Substitutions in an antibody Fv against a bacterial antibiotic biosynthesis monooxygenase

One arginine stands out at this site on a bacterial antibiotic biosynthesis monooxygenase: the starting antibody Fv meets it with a salt bridge, an aromatic ring and a backbone hydrogen bond. All structures here, and all verdicts on binding, are computed rather than measured.

Target: MAFVRIGQFRALPDTTEQLRAVYEAEAIPAIRAANGNISAVLLQQHQARDTFMAITVWSTAEDAERYDRSGEAAAMVDKIRFAFAGPPSLSTYQAFGIPQQA

Starting Fv: VH: EVQLVQSGAEVKKPGSSVKVSCKASGGSFSSDFISWVRQAPGQGLEWMGAISIVDGTANYAQKFQGRVTITADESTSTAYMELSSLRSEDTAVYYCARFEIMFFVLDYWGQGTLVTVSS VL: NFMLTQPHSVSESPGKTVTISCTRSSGKIGSGALQWYQQRPGSAPTTVIYEFFFRPSGVPDRFSGSIDSSSNSASLTISGLKTEDEADYYCQSADALDIYLIFGGGTKLTVL

This is the structural model for those sequences.
């Protein structure tokens, strides 16, 4: 059963390009290398350009919990802390539906 | 909400061991850590180590490596800290505290356990 | 691991503003999360700032946190100082991958 972690935060106005660059070059590869990771994506809200959502999808809740307990999730937060304008929030979901492979 | 309740004060002789318990109630502990922090009289806070309740993995401050053992019993939501080869310098209040792994903030603290080491 | 250095004591009059520094010995100050705790005599510490800047619910907005990258430090600022603010204050950071916590040495705040 797929498990989804969603981190939401606002970014400081002068940091959004660097934030995207760091996330793509450093955060996504590290997350994608974790056991059980299905995907990792950073979303920027279409109109409120300072609002971001970091979504990671995991094969199981246990895989996502192991990613958290290993300190890897916190180390990813450390990489992007420079951009925070407000406290990040985390929410987690059990995914229902049919993800289809091509 | 979350409460951490520790075992009572202890008086110990040099060279012996002490085992302090920390029972957690309320909240979920599946992704949380229990940390042990001590404070000698008139001194600052000193981190000793922490344990994941879920997988039993413990991490220790180097100063205490070899003398401290931190364990947990998930079924009772209880963490334990055992300090061996006690010396008078180990006289302190020993706290357990929960930290949320995302920020490593110690957001809930036990009441503290006074351990006195004297001959 | 790294060390966090705080002044041993600070003092200021009621109504004034005080700032307590927390300087990291190696690696950048922002490379780990950082918290501030208040401890009154005979009590366990309580969180006044987490993740450098943020107040838990119930902490007055006269408490604030900041970073100074040039001095590799974080600071706790208490404005509108009250006698009830007299306490010991500790900063605490962590190494995320080693799951290791570090406390500063503590600062005694006296309100005169």
């Amino acid at each position: 059963m797929a498990f989804v972690r969603i981190g939401q935060f606002r970014a400081l106005p002068d940091t959004t390009e660097q934030l995207r660059a760091v996330y793509e070059a450093e955060a996504i590869p590290a997350i994608r290398a974790a056991n059980g990771n299905i995907s990792a994506v950073l979303l920027q809200q279409h109109q409120a350009r300072d609002t971001f959502m970091a979504i990671t999808v995991w094969s199981t809740a246990e895989d996502a919990e192991r990613y958290d307990r290993s300190g890897e999730a916190a180390a990813m937060v450390d990489k992007i802390r420079f951009a925070f304008a407000g406290p990040p929030s985390l929410s987690t979901y059990q995914a229902f539906g049919i993800p289809q492979q091509a | 909400e979350v409460q951490l309740v520790q075992s009572g004060a202890e008086v110990k002789k040099p060279g012996s061991s002490v085992k302090v318990s920390c029972k957690a109630s309320g909240g979920s502990f599946s992704s949380d850590f229990i940390s042990w922090v001590r404070q000698a009289p008139g001194q600052g806070l000193e981190w000793m180590g922490a344990i994941s309740i879920v997988d039993g993995t413990a991490n220790y401050a180097q100063k205490f490596q070899g003398r401290v053992t931190i364990t947990a019993d998930e079924s009772t939501s209880t963490a334990y800290m055992e300090l061996s080869s006690l010396r008078s310098e180990d006289t302190a209040v020993y706290y357990c505290a929960r930290f949320e792994i995302m920020f490593f903030v110690l957001d809930y603290w036990g009441q503290g356990t006074l351990v006195t080491v004297s001959s | 691991n790294f060390m966090l250095t705080q002044p041993h004591s600070v003092s200021e009059s009621p109504g004034k503003t005080v700032t307590i520094s927390c300087t990291r010995s190696s690696g950048k100050i922002g490379s780990g999360a950082l918290q501030w705790y208040q401890q009154r005599p005979g009590s366990a510490p309580t969180t006044v700032i987490y993740e450098f800047f943020f107040r838990p619910s119930g902490v007055p907005d006269r408490f604030s946190g900041s970073i100074d990258s040039s001095s590799n430090s974080a600071s706790l600022t208490i404005s509108g100082l009250k006698t009830e603010d007299e306490a010991d204050y500790y900063c605490q950071s962590a190494d995320a991958l080693d799951i290791y916590l570090i406390f500063g040495g503590g600062t005694k705040l006296t309100v005169l």

Numbering is sequential along each chain, with binder residues marked heavy or light. That arginine is target R81, held by light E51, F52 and G30. Each step modifies the best design so far, the incumbent.

When heavy M102L and light A33S/D95K are introduced into the starting design, predicted binding improves. Heavy L102 keeps methionine's contact with target V77 and adds A73, while heavy F103 also settles against target V77. Light S33 only grazes the target and light K95 makes no lasting contact, so a better hydrophobic fit from leucine is the likeliest explanation, though it is not isolated. All three carry forward.

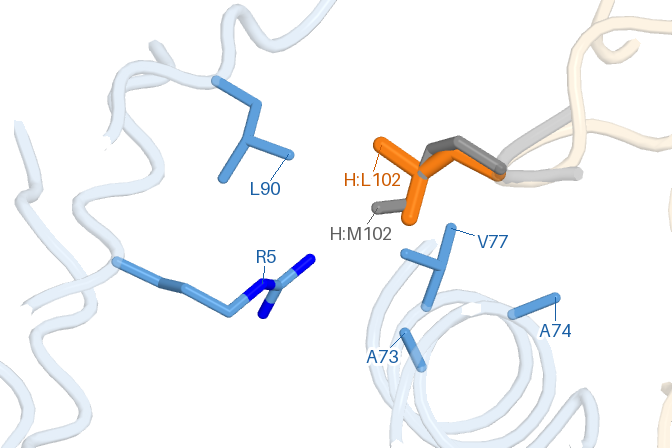
Heavy M102L, old side chain gray and new orange, with target R5, A73, A74, V77 and L90 in blue. Only one of the repeated predictions is pictured each time, with dashes for its possible hydrogen bonds; the text counts only contacts that most of the models share.

In the presence of heavy S52W/I101W and light G32V, modelled binding appears greatly diminished, and no reliable complex emerges. Heavy I101 rests on target D68 in the incumbent, while the other two sit close to the surface. All three grow, which suggests crowding.

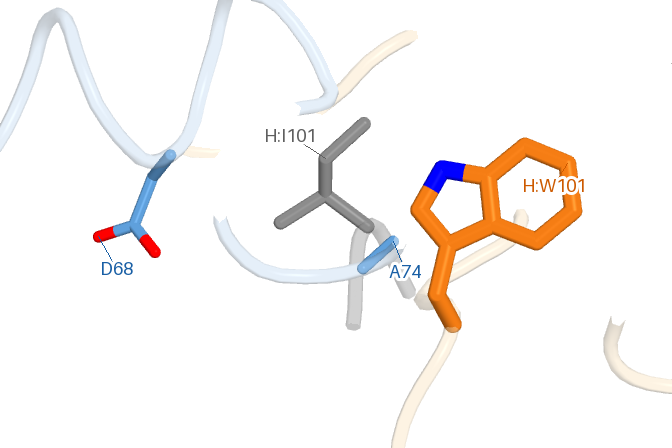
Heavy I101W, overlaid on the incumbent's pose, with target D68 and A74.

The predicted outcome for light G32Q/F54A, compared with the incumbent, is a large loss. Alanine retains target P87 but lacks the ring that covers G86, and glutamine adds nothing. Light G30 and F52 also release target R81, so the disturbance extends beyond the substituted positions.

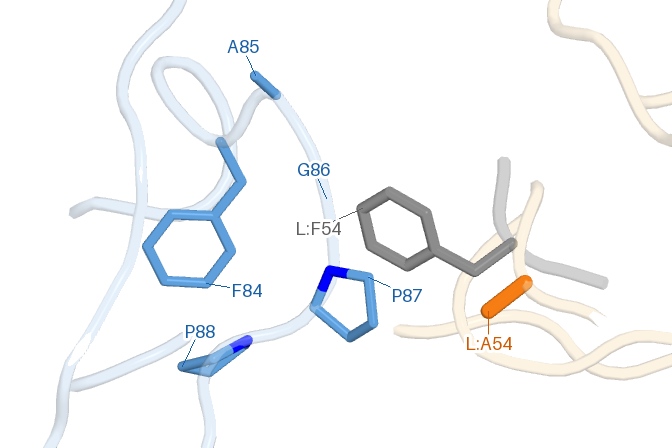
Light F54A beside target F84 through P88.

When heavy I101R/L102K/F103V enters the incumbent, computed binding declines sharply, leaving the placement uncertain. The original side chains cover target D68, A73, V77 and P88. This patch is mostly nonpolar, so burying two charges and removing a ring is probably costly.

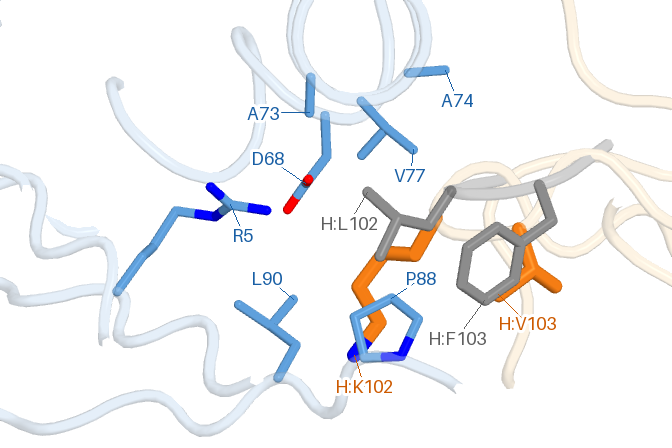
Heavy L102K/F103V, overlaid on the incumbent's pose, near target A73, V77, P88 and L90.

With heavy F33Y/S52T and light E51D/F52I present, predicted binding appears much weaker, with no dependable pose. In the incumbent, heavy F33 lies against target R69, and light E51 and F52 hold target R81. Aspartate keeps the charge but may be too short for that salt bridge, one of several possible causes.

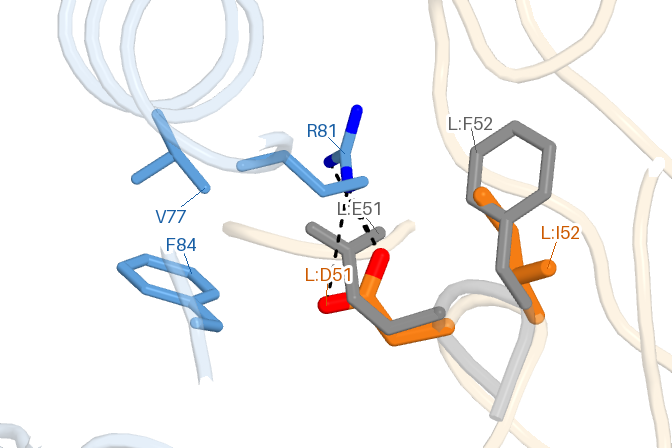
Light E51D/F52I with target V77, R81 and F84.

The computed result for light G30Q/Y50W/F54L against the incumbent is a loss. Light Q30 preserves the backbone hydrogen bond to target R81, but light W50 gives up a faint touch on target P87, and light L54 no longer covers target G86. Heavy F103 also leaves target V77. A flat ring may suit the glycine-proline loop better than a branched chain.

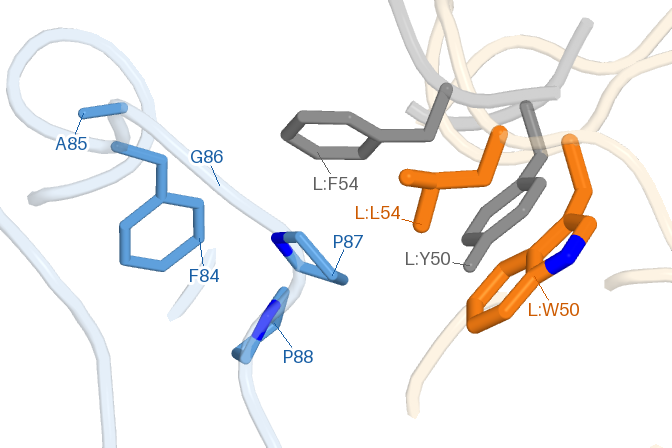
Light Y50W/F54L beside target F84 through P88.

When heavy I101R and light F52M/F54Y are introduced, predicted binding falls steeply, and the Fv cannot be placed with confidence. The replaced residues lie on target D68, R81 and G86/P87, respectively. Arginine near an aspartate looks attractive on paper, but both sets containing heavy I101R fare badly.

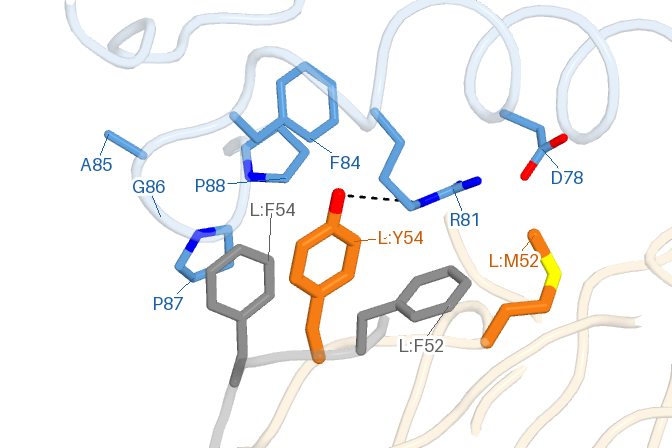
Light F52M/F54Y with target D78, R81 and F84 through P88.

In the presence of heavy D32Y and light S31N/L97R/I99Y, modelled binding appears strongly reduced. Light R97 gains a salt bridge to target E72 but loses leucine's packing on A75, while light Y99 picks up target R69. The other two shed only marginal contacts, so the size of the drop is unexplained.

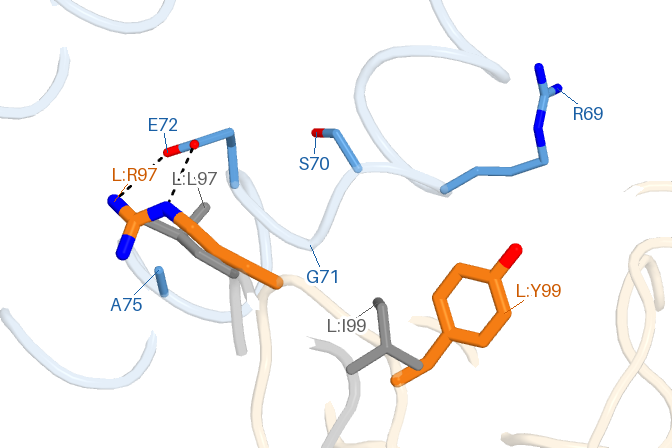
Light L97R/I99Y with target R69, S70, G71, E72 and A75.

The predicted outcome for light F54W/L97K, relative to the incumbent, is a gain. Tryptophan's broader ring extends coverage from target G86 and P87 to A85. Lysine forms a salt bridge with target E72 and, unlike the earlier arginine, preserves packing on A75. Light S33 also gains a backbone hydrogen bond to target D78, although light E51 now sits near that like charge. Either substitution could be responsible, and both carry forward.

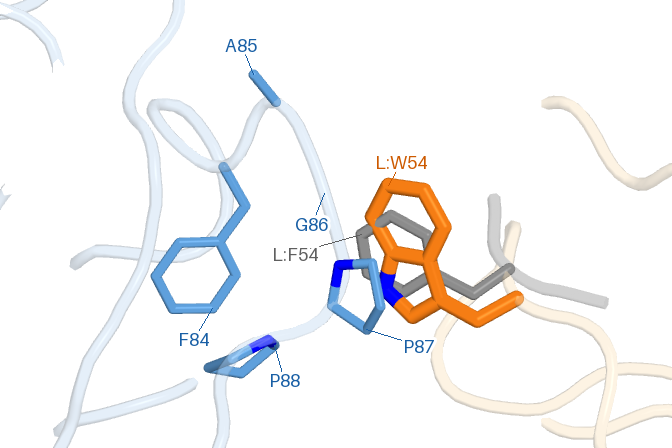
Light F54W beside target F84 through P88.

When heavy I101Y and light A96Y join this new incumbent, computed binding declines markedly. Both tyrosines keep the old packing and add hydrogen bonds, to target D68 and D78 respectively. However, heavy S30 loses target E65, and light S33 loses its bond to target D78. The added bulk may buy local contacts by displacing others.

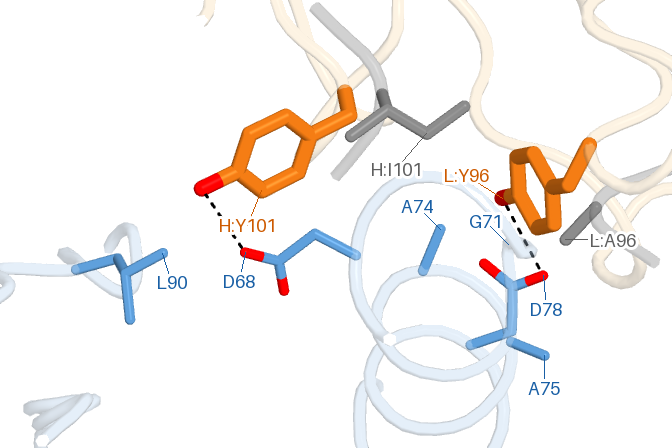
Heavy I101Y and light A96Y with target D68, G71, A74, A75, D78 and L90.

With heavy S30R/I101V/F103W present, predicted binding appears essentially unaffected. Arginine exchanges serine's hydrogen bond to target E65 for a salt bridge, but the backbone bond to target R69 disappears. Valine and tryptophan reproduce their predecessors' contacts. The incumbent stays.

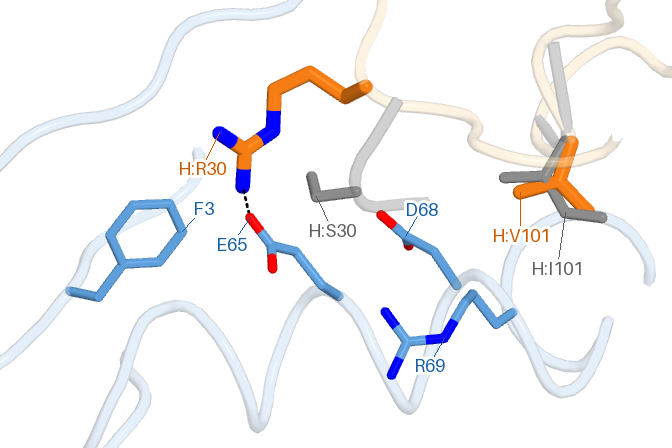
Heavy S30R/I101V, with the old binder overlaid on the new pose, near target F3, E65, D68 and R69.

Against the incumbent, the modelled outcome for heavy V54Q/I101Y and light I99Y is a large loss. Heavy Q54 and Y101 add hydrogen bonds to target R69 and D68, while light Y99 remains peripheral. Heavy L102 loses target A73, and heavy S30 again loses target E65, hinting that tyrosine at heavy 101 shifts the chain.

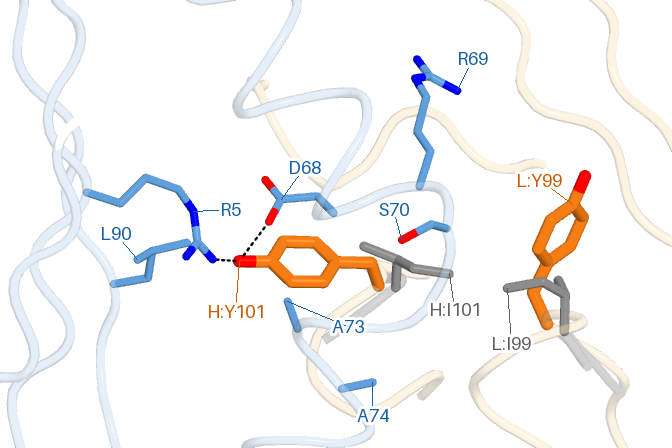
Heavy I101Y and light I99Y near target D68, R69, S70 and A73.

When heavy V54E/L102I and light S33W/A96V are introduced, predicted binding drops severely, without a trustworthy complex. The incumbent's heavy V54 and L102 pack on the target, while its small light S33 and A96 sit against target D78, A74 and A75. Larger residues may not fit so close to that helix.

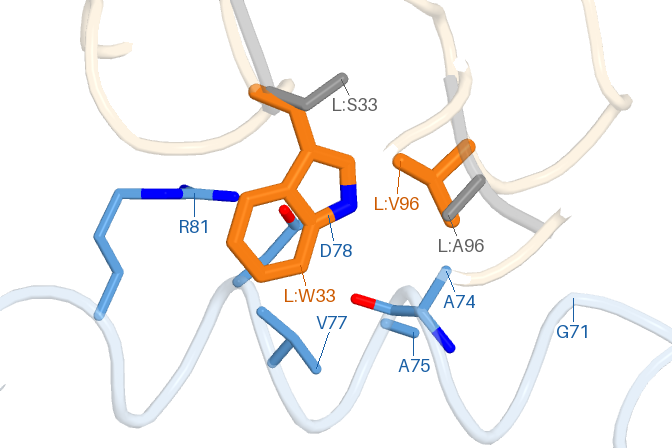
Light S33W/A96V, overlaid on the incumbent's pose, near target A74, A75, D78 and R81.

In the presence of heavy F33E and light G30F/S31Q/I99R, computed binding appears far weaker. Glutamate forfeits the ring's packing on target R69, and heavy S30 detaches from target E65 and R69. The light substitutions add no contacts of their own, and new ones from heavy S52 and I101 to target R69 apparently do not compensate.

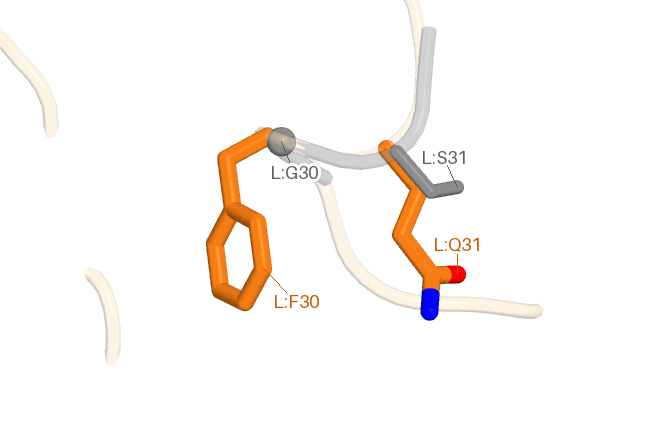
Light G30F/S31Q, with no target residue near enough to draw.

The predicted outcome for heavy S30R/I101V/F104M and light F52Y, compared with the incumbent, is a gain. Heavy R30 forms its salt bridge to target E65, this time keeping the backbone bond to R69. Heavy V101 eases away from target D68, while heavy M104 and light Y52 maintain packing on target A74 and R81. Since heavy S30R/I101V makes no clear difference alongside heavy F103W, the accompanying substitutions seem to matter. All four carry forward.

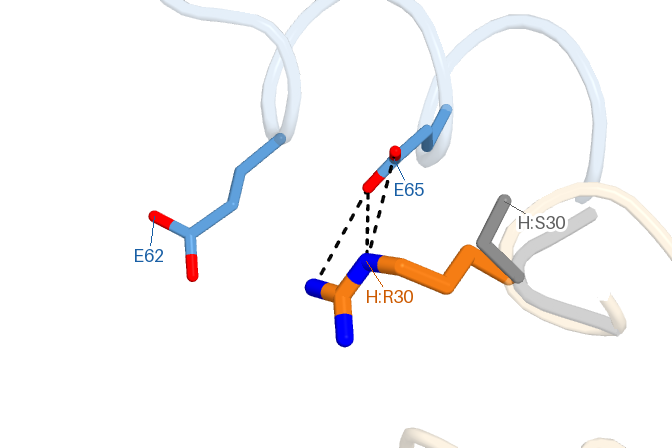
Heavy S30R with target E62 and E65.

When light S33H/W54S/A96R enters that design, modelled binding declines drastically, and no convincing pose is found. Serine removes the ring spanning target A85 through P87, while histidine and arginine replace small residues against target D78, A74 and A75. Lost coverage and crowding are both plausible.

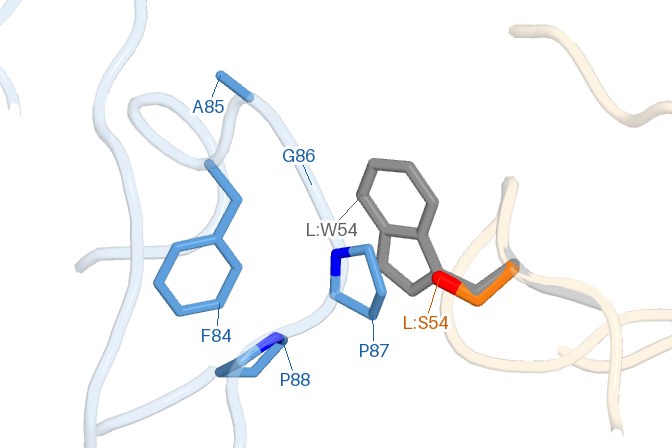
Light W54S, overlaid on the incumbent's pose, beside target F84 through P88.

With heavy R30Y/S31D and light S33Y/E51R present, predicted binding appears greatly diminished, and the pose is unresolved. The set removes the salt-bridge partners of target E65 and R81 and enlarges light S33. It could also create repulsion, with aspartate replacing a serine bonded to target D68 and arginine facing target R81.

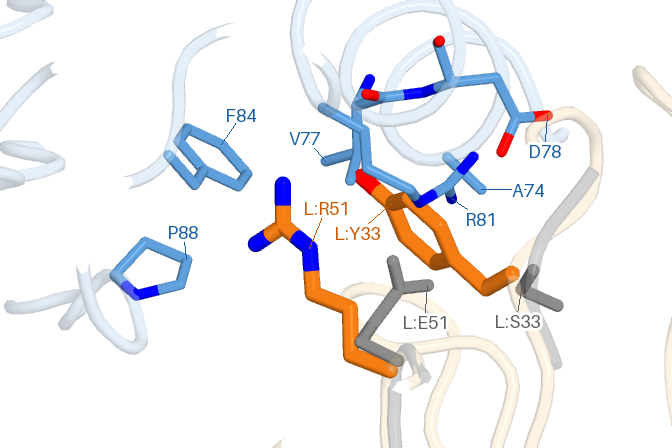
Light S33Y/E51R, overlaid on the incumbent's pose, near target V77, D78, R81 and F84.

The best design overall carries heavy S30R/I101V/M102L/F104M and light A33S/F52Y/F54W/D95K/L97K. It is predicted to bind far better than the start, with a confidently modelled interface.

Final Fv: VH: EVQLVQSGAEVKKPGSSVKVSCKASGGSFRSDFISWVRQAPGQGLEWMGAISIVDGTANYAQKFQGRVTITADESTSTAYMELSSLRSEDTAVYYCARFEVLFMVLDYWGQGTLVTVSS VL: NFMLTQPHSVSESPGKTVTISCTRSSGKIGSGSLQWYQQRPGSAPTTVIYEYFWRPSGVPDRFSGSIDSSSNSASLTISGLKTEDEADYYCQSAKAKDIYLIFGGGTKLTVL

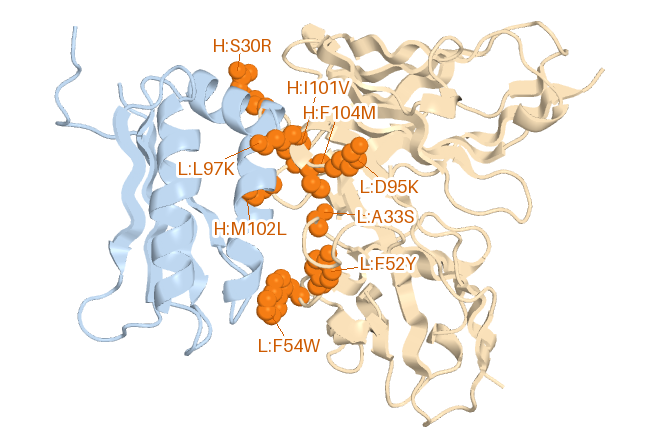
The final complex, target pale blue and binder pale orange, with side chains that differ from the start as orange spheres.

For this target, the predictions favor a hydrophobic center bordered by complementary charges. Heavy L102, F103 and M104 cover target A73, A74, V77, P88 and L90, and a broad ring at light 54 lies along target A85 through P87. Positive side chains at heavy 30 and light 97 meet target E65 and E72. Each key target arginine gets an acid and an aromatic ring: heavy D55 and F33 for target R69, light E51 and Y52 for target R81.

The predictions also favor small residues at light 32, 33 and 96, and a modest aliphatic one at heavy 101. They disfavor bulk at those positions, charge in the hydrophobic center, a smaller residue at light 54 and replacement of light E51. Because every step combines substitutions, these preferences are inferred from patterns across the variants.